# Designing a minibinder against a LytR/AlgR family response regulator

An arginine with another arginine on either side of it marks the site on our target, a LytR/AlgR family response regulator transcription factor from Spirosoma. Lysines and a pair of leucines complete much of the surface. All structures and binding outcomes here are predicted by a model, and none has been measured in an assay.

The target sequence, which may be a single domain of the protein: MNAPLPPLSKLIKIPGIASPVQSETISHFEGFGNYSRLFFLGKSAPVVVSQTLKLFELQLPNFLRVSKSHLVNPQHIISLDNLKGRSNQLTLSNEVFVPVSRRRIDGIRTQLSVQGVH

The starting binder, 77 residues long: NNFDPTLFNMLMASLRELLRDFGKSLADLEEKIEEAAAGGGASPESMQEIEDAMKDIDDVHDEIVETVTLIIANLAQ

Folding the sequences together gives this model.
């Protein structure tokens, strides 16, 4: 029996971008208001798009919602660090640091461990 | 009406899960307050647990608002 649900395509349609985008080229999204900043690998400037993180999260179920304001491609996570006394932080392959909310941290650790990310 | 019922159902499923998480975060806050009281009052450790529980509530609340905003936008199309 083949997979019961088709996997989500690695190509996604993004508002304001004519051609579908390869999800592997995406580092992360940063939410603000009704918009998101889309960060690509190897590019310093984000693309501002008129779609909220929730909608991207639904399109990209293998991406990790790590806070109310960040949705991250797990393929580009280098490490998860516990900063002294307060908070957890992801380091991404482009040297970006992303905070992880407390209520999500156990689920994120479990997900990264299962996928073999250290 | 350009209502998208598939998106509506996905958003509603997300909202239901968030509402469960919100209830859990409220219960956690109550538990941490009661544990502090049982220990004879606030300590630095018990106060930190209460503050963390409140931060969890705020985090879930903000995601609920985001999700409901999208539901309203879908209904208003």
């Amino acid at each position: 029996m083949n997979a019961p649900l088709p996997p989500l395509s690695k190509l996604i349609k993004i508002p304001g971008i004519a051609s579908p985008v390869q999800s592997e080229t995406i580092s992360h999204f940063e939410g603000f208001g009704n918009y998101s900043r889309l960060f690509f690998l190897g590019k310093s400037a984000p693309v501002v798009v008129s779609q909220t993180l929730k909608l991207f999260e639904l399109q990209l179920p293998n991406f990790l919602r790590v806070s109310k304001s960040h949705l991250v491609n797990p393929q580009h996570i280098i490490s998860l660090d516990n900063l002294k006394g307060r908070s957890n932080q992801l380091t991404l392959s482009n040297e970006v640091f992303v905070p992880v909310s407390r209520r999500r941290i156990d689920g994120i650790r479990t997900q990264l461990s299962v996928q073999g990310v250290h | 009406n350009n209502f998208d019922p598939t998106l509506f159902n996905m958003l509603m499923a997300s909202l239901r899960e968030l509402l469960r998480d919100f209830g859990k975060s409220l219960a956690d806050l109550e538990e941490k307050i009661e544990e502090a009281a049982a220990g004879g009052g606030a300590s630095p450790e018990s106060m930190q647990e209460i503050e963390d529980a409140m931060k969890d509530i705020d985090d879930v609340h903000d995601e609920i608002v985001e999700t409901v905003t999208l539901i309203i936008a879908n209904l208003a199309q």

That central arginine is the target's Arg103. The binder faces it with two helices, and acidic residues on both reach the target's Arg102, Arg103, Arg104, Lys54, Arg65 and Lys68. Nonpolar binder residues cover the target's Leu55 and Leu58. A script chooses the mutations, and each trial is built on and compared with the current lead, the best design so far.

## Trial 1: L7D

The binder's Leu7, in the first helix, rests against the target's Leu55. Would L7D make predicted binding worse or better?

Worse. Asp7 finds no lasting partner, and the binder's Asp59 loses its salt bridge to the target's Arg104. A short, charged side chain is probably a poor cover for a leucine. The starting design remains the current lead.

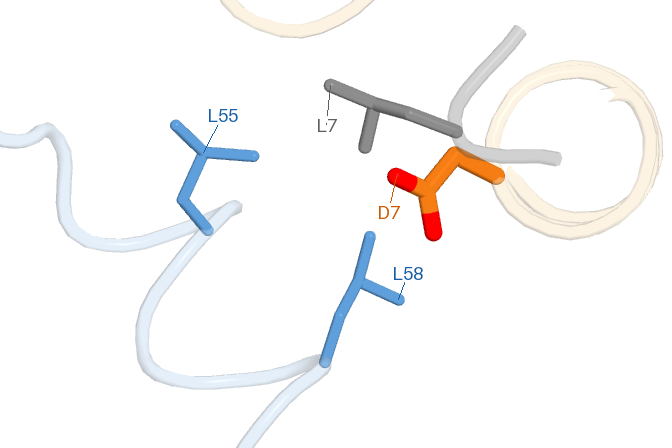
L7D beside the target's Leu55 and Leu58, with the old side chain gray, the new one orange and target residues blue. These views use one predicted model apiece and draw its polar contacts as dashes; the text counts only contacts that most of the models share.

## Trial 2: F22M and E45D

Neither the binder's Phe22, in the first helix, nor its Glu45, in the second, keeps contact with the target. How would predicted binding shift with F22M and E45D?

It would probably strengthen, and both mutations are carried forward. Met22 stays off the interface, Asp45 grazes the target's Arg86, and the binder's Asp59 gains a hydrogen bond to the backbone of the target's Lys68. These small changes cannot tell us which mutation helps.

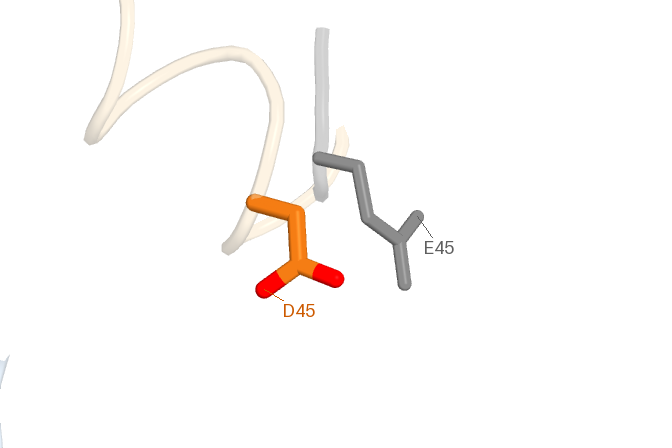
E45D, with no target residue near enough to draw.

## Trial 3: L18I and D56N

The binder's Leu18 brushes the target's Lys54 and Arg103, while its Asp56 forms a salt bridge with Arg102 and lies against Arg103. What is your best estimate: do L18I and D56N strengthen, weaken or preserve binding?

They weaken it greatly, by this estimate. Ile18 grazes only Lys54, and Asn56 stays against Arg103 but has no charge to pair with Arg102. The binder's Asp59 also lets go of Arg103. The lost charge is a plausible cause, although the branched isoleucine may also sit poorly in the helix.

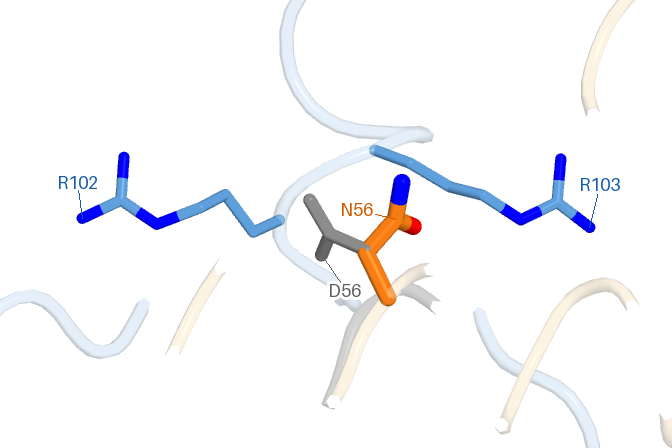
D56N with the target's Arg102 and Arg103.

## Trial 4: L70N and N74D

Late in the second helix, the binder's Leu70 leans on the target's Lys54 and Leu55, and its Asn74 has no regular partner. Would L70N and N74D hurt the modelled grip?

No, they are predicted to improve it, and both join the current lead. Asn70 still touches Leu55 and now hydrogen-bonds to the target's Thr52, which the binder's Glu66 stops doing. Asp74 makes no lasting contact. An amide may suit this border between polar and nonpolar surface, but extra negative charge near a basic site could also contribute.

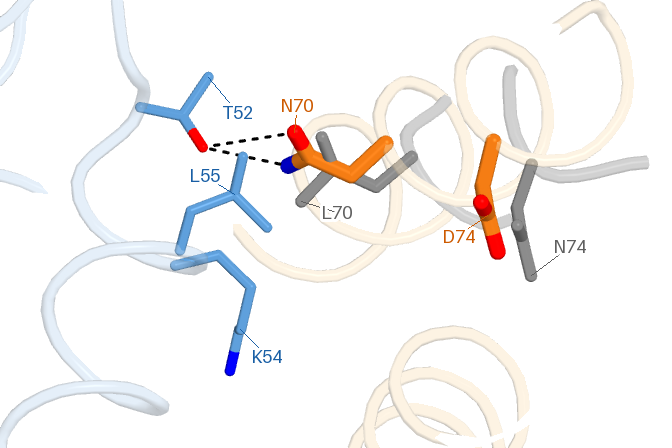
L70N and N74D with the target's Thr52, Lys54 and Leu55.

## Trial 5: L11A and V60L

The binder's Leu11 sits against the target's Leu58, and its Val60 against the target's Arg103. Would a variant with L11A and V60L be expected to bind less well than the current lead?

Yes, less well in the model. Ala11 hardly reaches Leu58, while Leu60 keeps the contact with Arg103. Several salt bridges rearrange, and the binder's Lys55 comes close to the like-charged Lys68 of the target. Thinner nonpolar cover is a likely cost, though the larger Leu60 may share the blame.

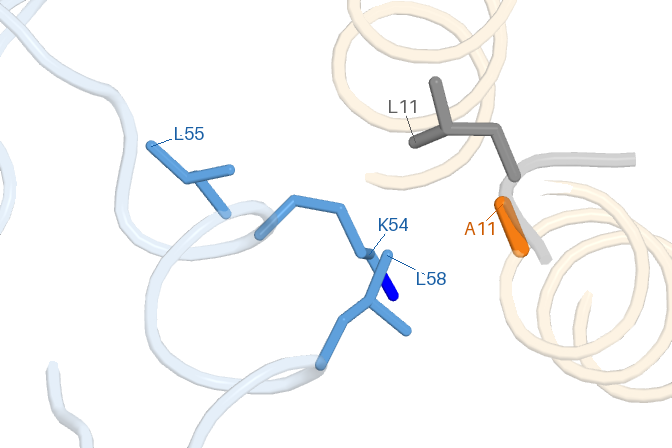
L11A with the target's Lys54, Leu55 and Leu58.

## Trial 6: T67E

The binder's Thr67, in the second helix, only skims the target's Lys54. Is there any predicted binding penalty from T67E?

Yes, the model gives a penalty. Glu67 does lie along Lys54 and form a salt bridge with it, but the binder's Glu49 loses the target's Arg102, and its Asp56 and Asp59 lose Arg103. Perhaps Lys54, already served by other acids, has little more to offer. A new salt bridge need not be a net gain.

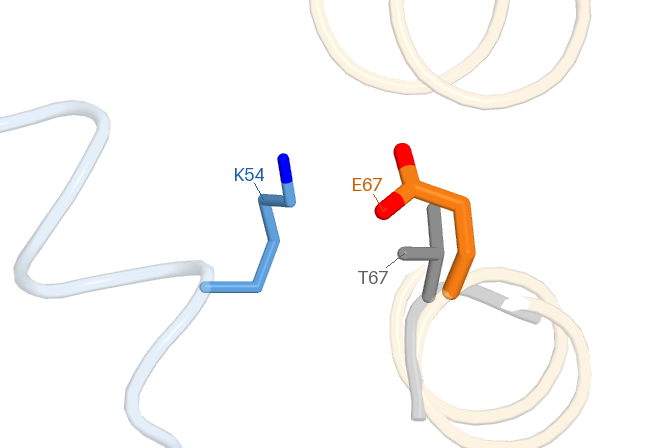
T67E with the target's Lys54.

## Trial 7: D59Y and D62E

In the middle of the second helix, the binder's Asp59 pairs with the target's Arg103 and hydrogen-bonds to the backbone of Lys68, while its Asp62 pairs with the Lys68 side chain. Would D59Y and D62E make predicted binding worse or better?

Far worse. The model cannot place this binder reliably, so there are no new contacts to read. Glu62 keeps its charge, which makes the bulky, neutral Tyr59 the likelier suspect, but this trial cannot separate them.

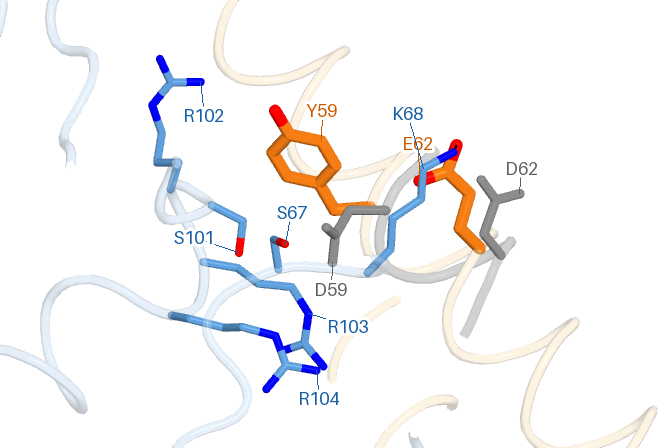
D59Y and D62E with the target's Ser67, Lys68, Ser101 and Arg102 to Arg104.

## Trial 8: S14E

The binder's Ser14, in the first helix, nestles against the target's Lys54 and hydrogen-bonds to it. How would predicted binding shift with S14E?

It would likely weaken. Glu14 forms a salt bridge with Lys54 and touches the target's Leu58, but it also approaches the target's Glu57. Repulsion from that acid may outweigh the new pairing, and the longer chain may fit less neatly than serine.

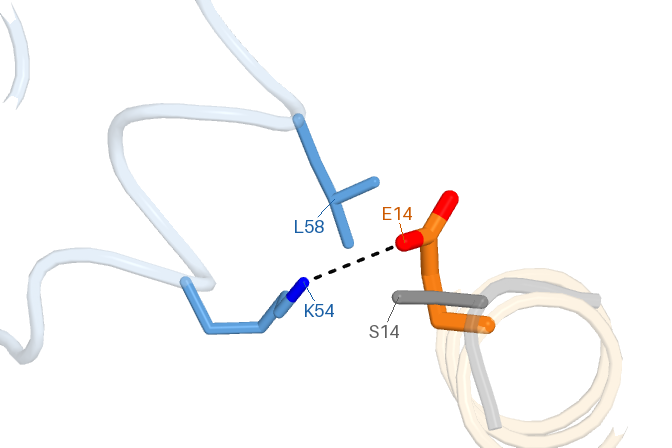
S14E with the target's Lys54 and Leu58.

## Trial 9: E66W

The binder's Glu66 lies against the target's Thr52 and Lys54, hydrogen-bonds to the backbone of Leu53 and Lys54, and pairs with Arg65. By your estimate, does E66W strengthen, weaken or preserve binding?

It weakens it severely, by the model's estimate, and no dependable binding arrangement emerges. A carboxylate can accept hydrogen bonds from backbone amides while balancing an arginine. Tryptophan does neither, and is probably too large for the space.

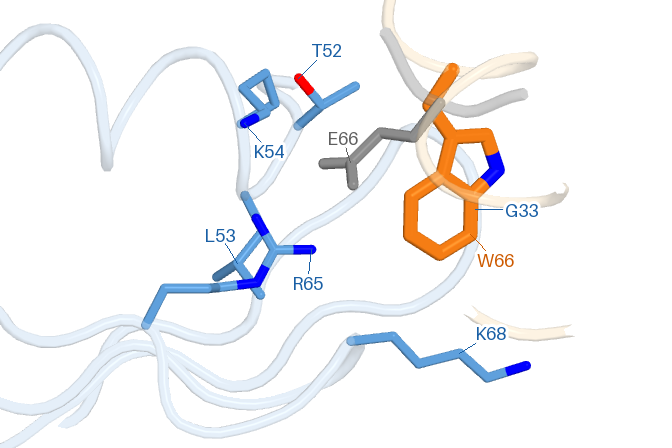
E66W with the target's Gly33, Thr52, Leu53, Lys54, Arg65 and Lys68.

## Trial 10: L18W and N70L

The binder's Leu18 lightly touches the target's Lys54 and Arg103, and its Asn70 hydrogen-bonds to Thr52 beside Leu55. Would L18W and N70L hurt the modelled grip?

Yes, they are predicted to weaken it greatly, leaving the binder's position uncertain. Leucine cannot make the hydrogen bond to Thr52, but earlier designs docked with Leu70. That suggests crowding by Trp18 is the larger problem, though it is not tested alone.

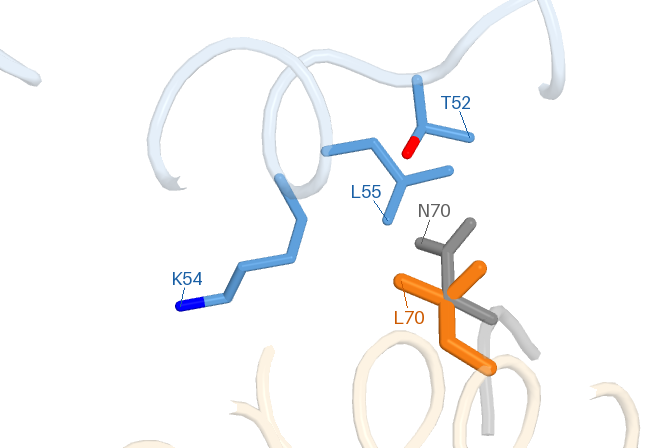
N70L with the target's Thr52, Lys54 and Leu55.

## Trial 11: S14R and E49D

The binder's Ser14 hydrogen-bonds to the target's Lys54, and its Glu49, in the second helix, forms a salt bridge with the target's Arg102. Would a variant with S14R and E49D be expected to bind less well than the current lead?

Yes, far less well in the model, which settles on no convincing complex. Arginine would bring positive charge beside Lys54, and the shorter Asp49 may fall short of Arg102. Long side chains of either charge have now fared poorly at position 14, hinting that size matters there.

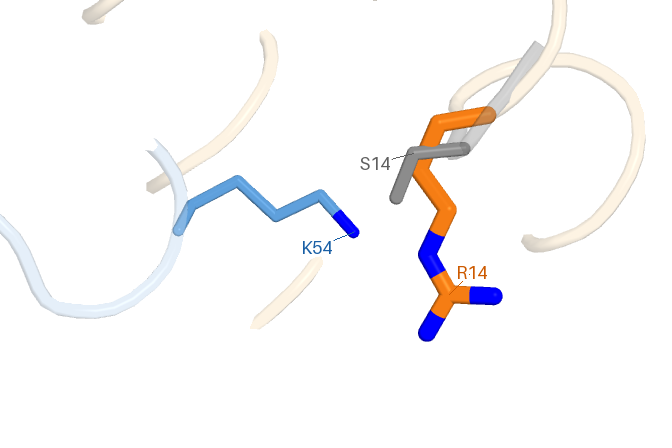
S14R with the target's Lys54.

## Trial 12: H61R

The binder's His61 lies in the second helix, among interface residues, without holding on to the target itself. Is there any predicted binding penalty from H61R?

None; the model gives it a bonus, and Arg61 enters the current lead. It has no lasting target contact either. The binder's Asp59 switches its salt bridge from the target's Arg103 to Lys68, and its Glu63 gives up pairing with Lys54 and touches Lys68.

Similar shifts accompanied predicted losses in trials 5 and 6, so the contacts do not explain the gain. Arginine might steady the binder's acidic helix.

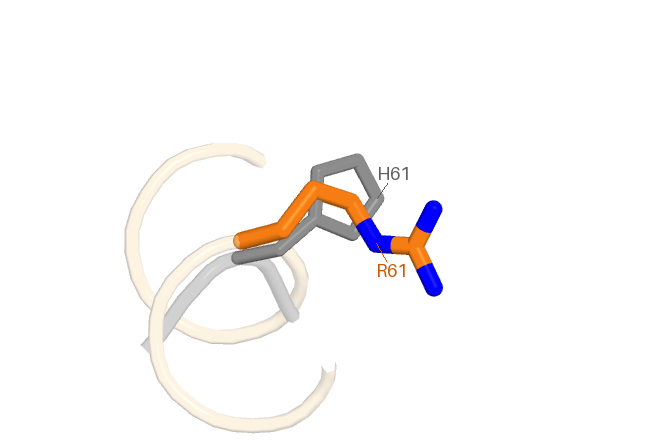
H61R, with no target residue close enough to show.

## Trial 13: S14E and D59K

The binder's Ser14 still hydrogen-bonds to the target's Lys54, and its Asp59 now pairs with the target's Lys68. Would S14E and D59K make predicted binding worse or better?

Much worse, with no trustworthy placement of the binder. S14E alone cost less on an earlier lead, so D59K probably adds to the damage. In the existing orientation, it would set a lysine against a lysine.

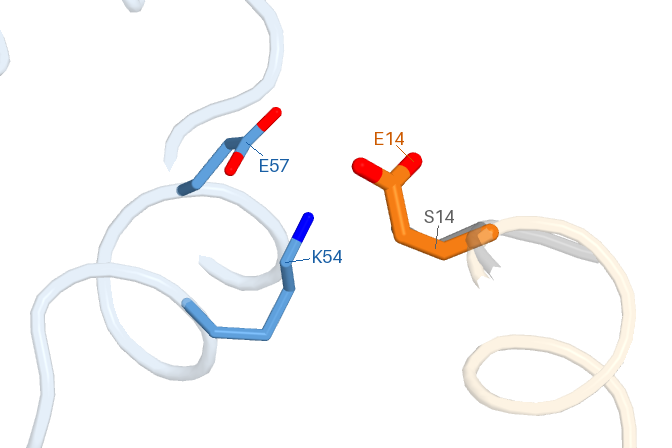
S14E with the target's Lys54 and Glu57, the variant laid onto the earlier design's pose.

## Trial 14: D59Y

Here the binder's Asp59, the salt-bridge partner of the target's Lys68, changes alone. How would predicted binding shift with D59Y?

It would likely weaken a great deal, and the model finds no reliable way to dock it. Tyrosine at this position is therefore enough for a large predicted loss, without the D62E of trial 7. A small acid seems to suit this basic hollow much better than an aromatic ring.

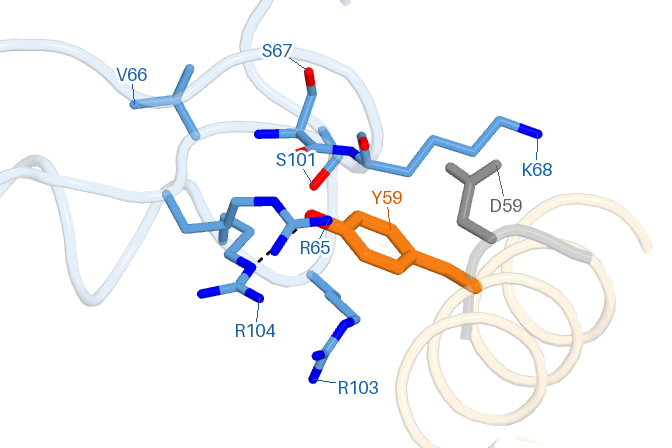
D59Y with the target's Arg65 to Lys68, Ser101, Arg103 and Arg104.

## Trial 15: L11N and L18M

The binder's Leu11 lies against the target's Lys54 and Leu58, while its Leu18 skims Lys54 and Arg103. What is your estimate: do L11N and L18M strengthen, weaken or preserve binding?

They weaken it sharply, by this estimate, and the complex is too uncertain to describe. Asparagine would put a polar group against Leu58, echoing the loss of nonpolar cover with Ala11. Yet every variant at position 18 has also fared very poorly, so either mutation could matter.

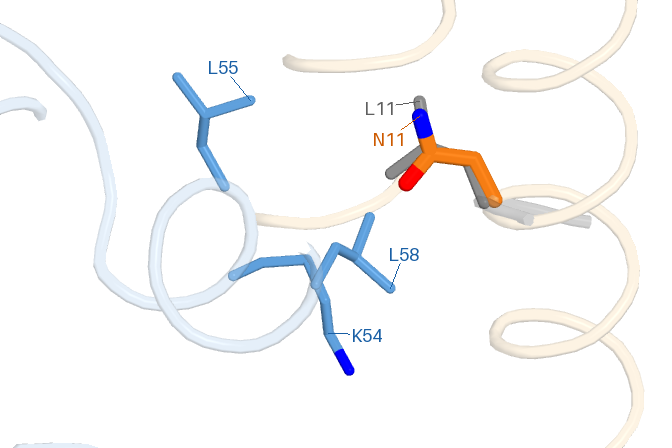
L11N with the target's Lys54, Leu55 and Leu58.

## Trial 16: D59R and E63F

The binder's Asp59 pairs with the target's Lys68, and its Glu63 touches Lys68 while pairing with Arg103 and Arg104. Would D59R and E63F hurt the modelled grip?

No, predicted binding holds about steady, and the current lead is kept. The binder, however, sits differently. Phe63 lies against the target's Phe32, Tyr35 and Val48, and Arg59 brushes Phe32, Gly33 and Tyr35. Nonpolar contact on another patch seems to make up for the lost salt bridges, so this does not show that the original arrangement tolerates these mutations.

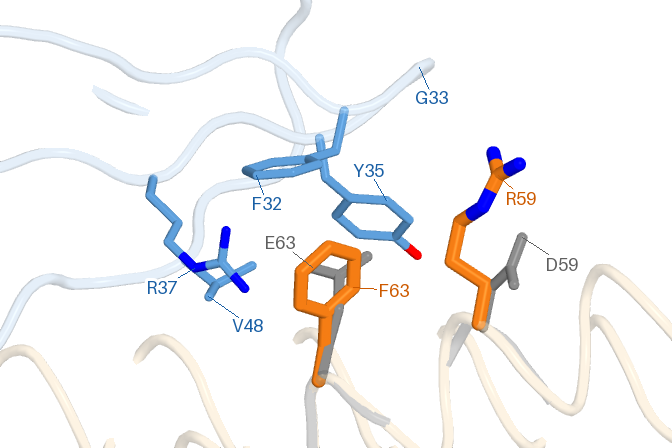
E63F and D59R with the target's Phe32, Gly33, Tyr35, Arg37 and Val48, the earlier binder laid onto the variant's pose.

## Trial 17: L7F and D56Y

The binder's Leu7 now only grazes the target's Leu55 and Leu58, and its Asp56 pairs with the target's Arg102. Would a variant with L7F and D56Y be expected to bind less well than the current lead?

Yes, much less well in the model, which gives it no credible position. As in trial 3, removing the acid at position 56 accompanies a large loss, suggesting that the Arg102 salt bridge matters. The bulk of Phe7 may contribute too.

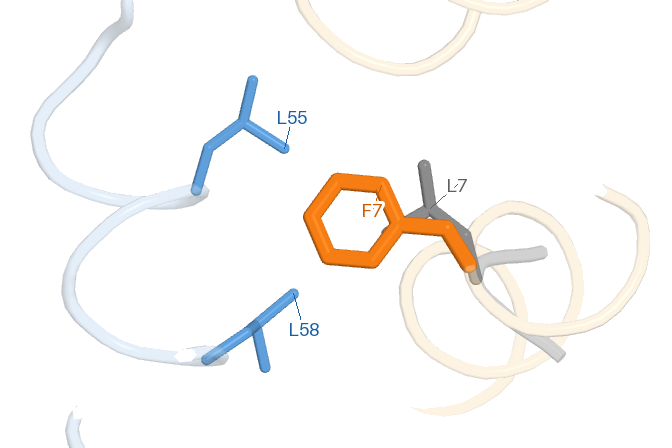
L7F with the target's Leu55 and Leu58.

## Trial 18: M10I and N70V

The binder's Met10 rests on the target's Leu58, and its Asn70 hydrogen-bonds to the target's Thr52 while touching Leu55. Is there any predicted binding penalty from M10I and N70V?

Yes, the model gives a penalty. Ile10 keeps the Leu58 contact, and Val70 meets Thr52, Lys54 and Leu55 without the hydrogen bond. The binder's Ser14 also sits less closely against Lys54. This fits a preference for a polar residue at position 70, although Ile10 could be partly responsible.

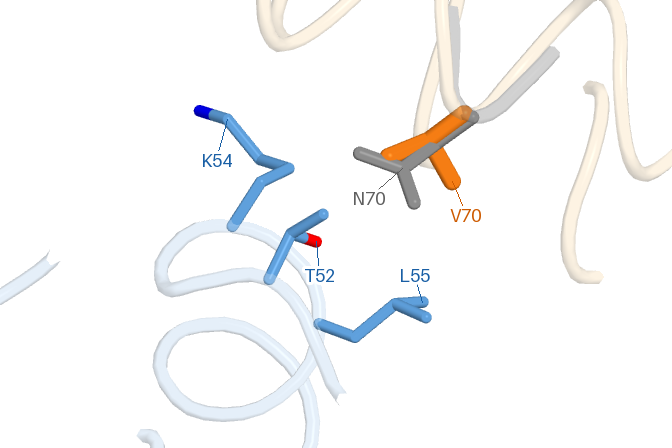
N70V with the target's Thr52, Lys54 and Leu55.

## Trial 19: D21A and D59Y

The binder's Asp21, in the first helix, pairs with the target's Arg103, and its Asp59 with the target's Lys68. Would D21A and D59Y make predicted binding worse or better?

Far worse, and the binder's placement is unresolved. Both mutations remove an acid facing a basic residue. Since D59Y alone already causes a large predicted loss, we learn little about Asp21 itself.

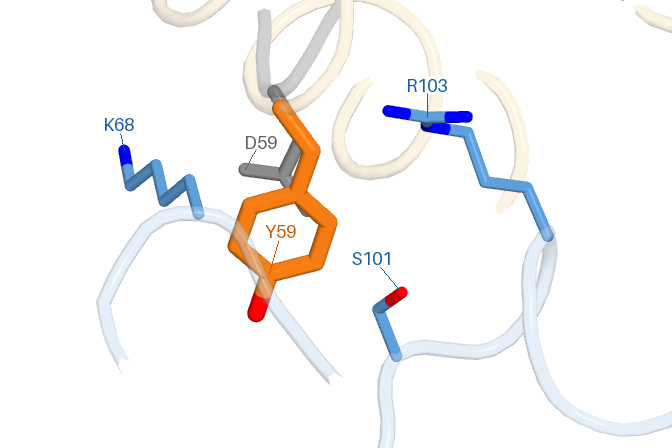
D59Y with the target's Lys68, Ser101 and Arg103, the variant laid onto the earlier design's pose.

## The overall best design

The best design comes from trial 12 and carries F22M, E45D, H61R, L70N and N74D. It is predicted to bind far better than the starting binder, with a confidently modelled interface. Of the changed residues, only Asn70 keeps steady contact with the target.

Its sequence: NNFDPTLFNMLMASLRELLRDMGKSLADLEEKIEEAAAGGGASPDSMQEIEDAMKDIDDVRDEIVETVTNIIADLAQ

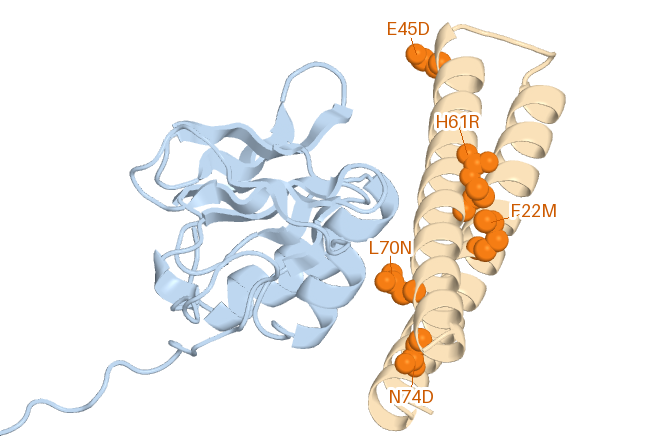
The whole final complex, with the target pale blue, the binder pale orange and side chains that differ from the start as orange spheres.

## What this target wants from a binder

The predictions favor an acidic face set against the target's basic residues. The binder's Asp59 at the target's Lys68 and its Glu66 at Arg65 and the Leu53–Lys54 backbone have the clearest support, from single mutations. The binder's Asp28 and Asp56 meet Arg102, its Asp21 and Glu63 meet Arg103, and its Asp62 meets Lys68, though none is tested alone.

At the target's Leu55 and Leu58, the predictions favor nonpolar side chains such as the binder's Leu7, Met10 and Leu11. They also favor a small hydrogen-bonding residue at binder position 14 beside the target's Lys54, probably asparagine at 70 beside its Thr52, and, more tentatively, leucine at 18. Positions off the interface can matter too, as the binder's Arg61 shows.

In this orientation, the predictions argue against replacing the central acids with aromatic or basic residues, putting small or polar residues over the target's leucines, and adding more acids around its Lys54.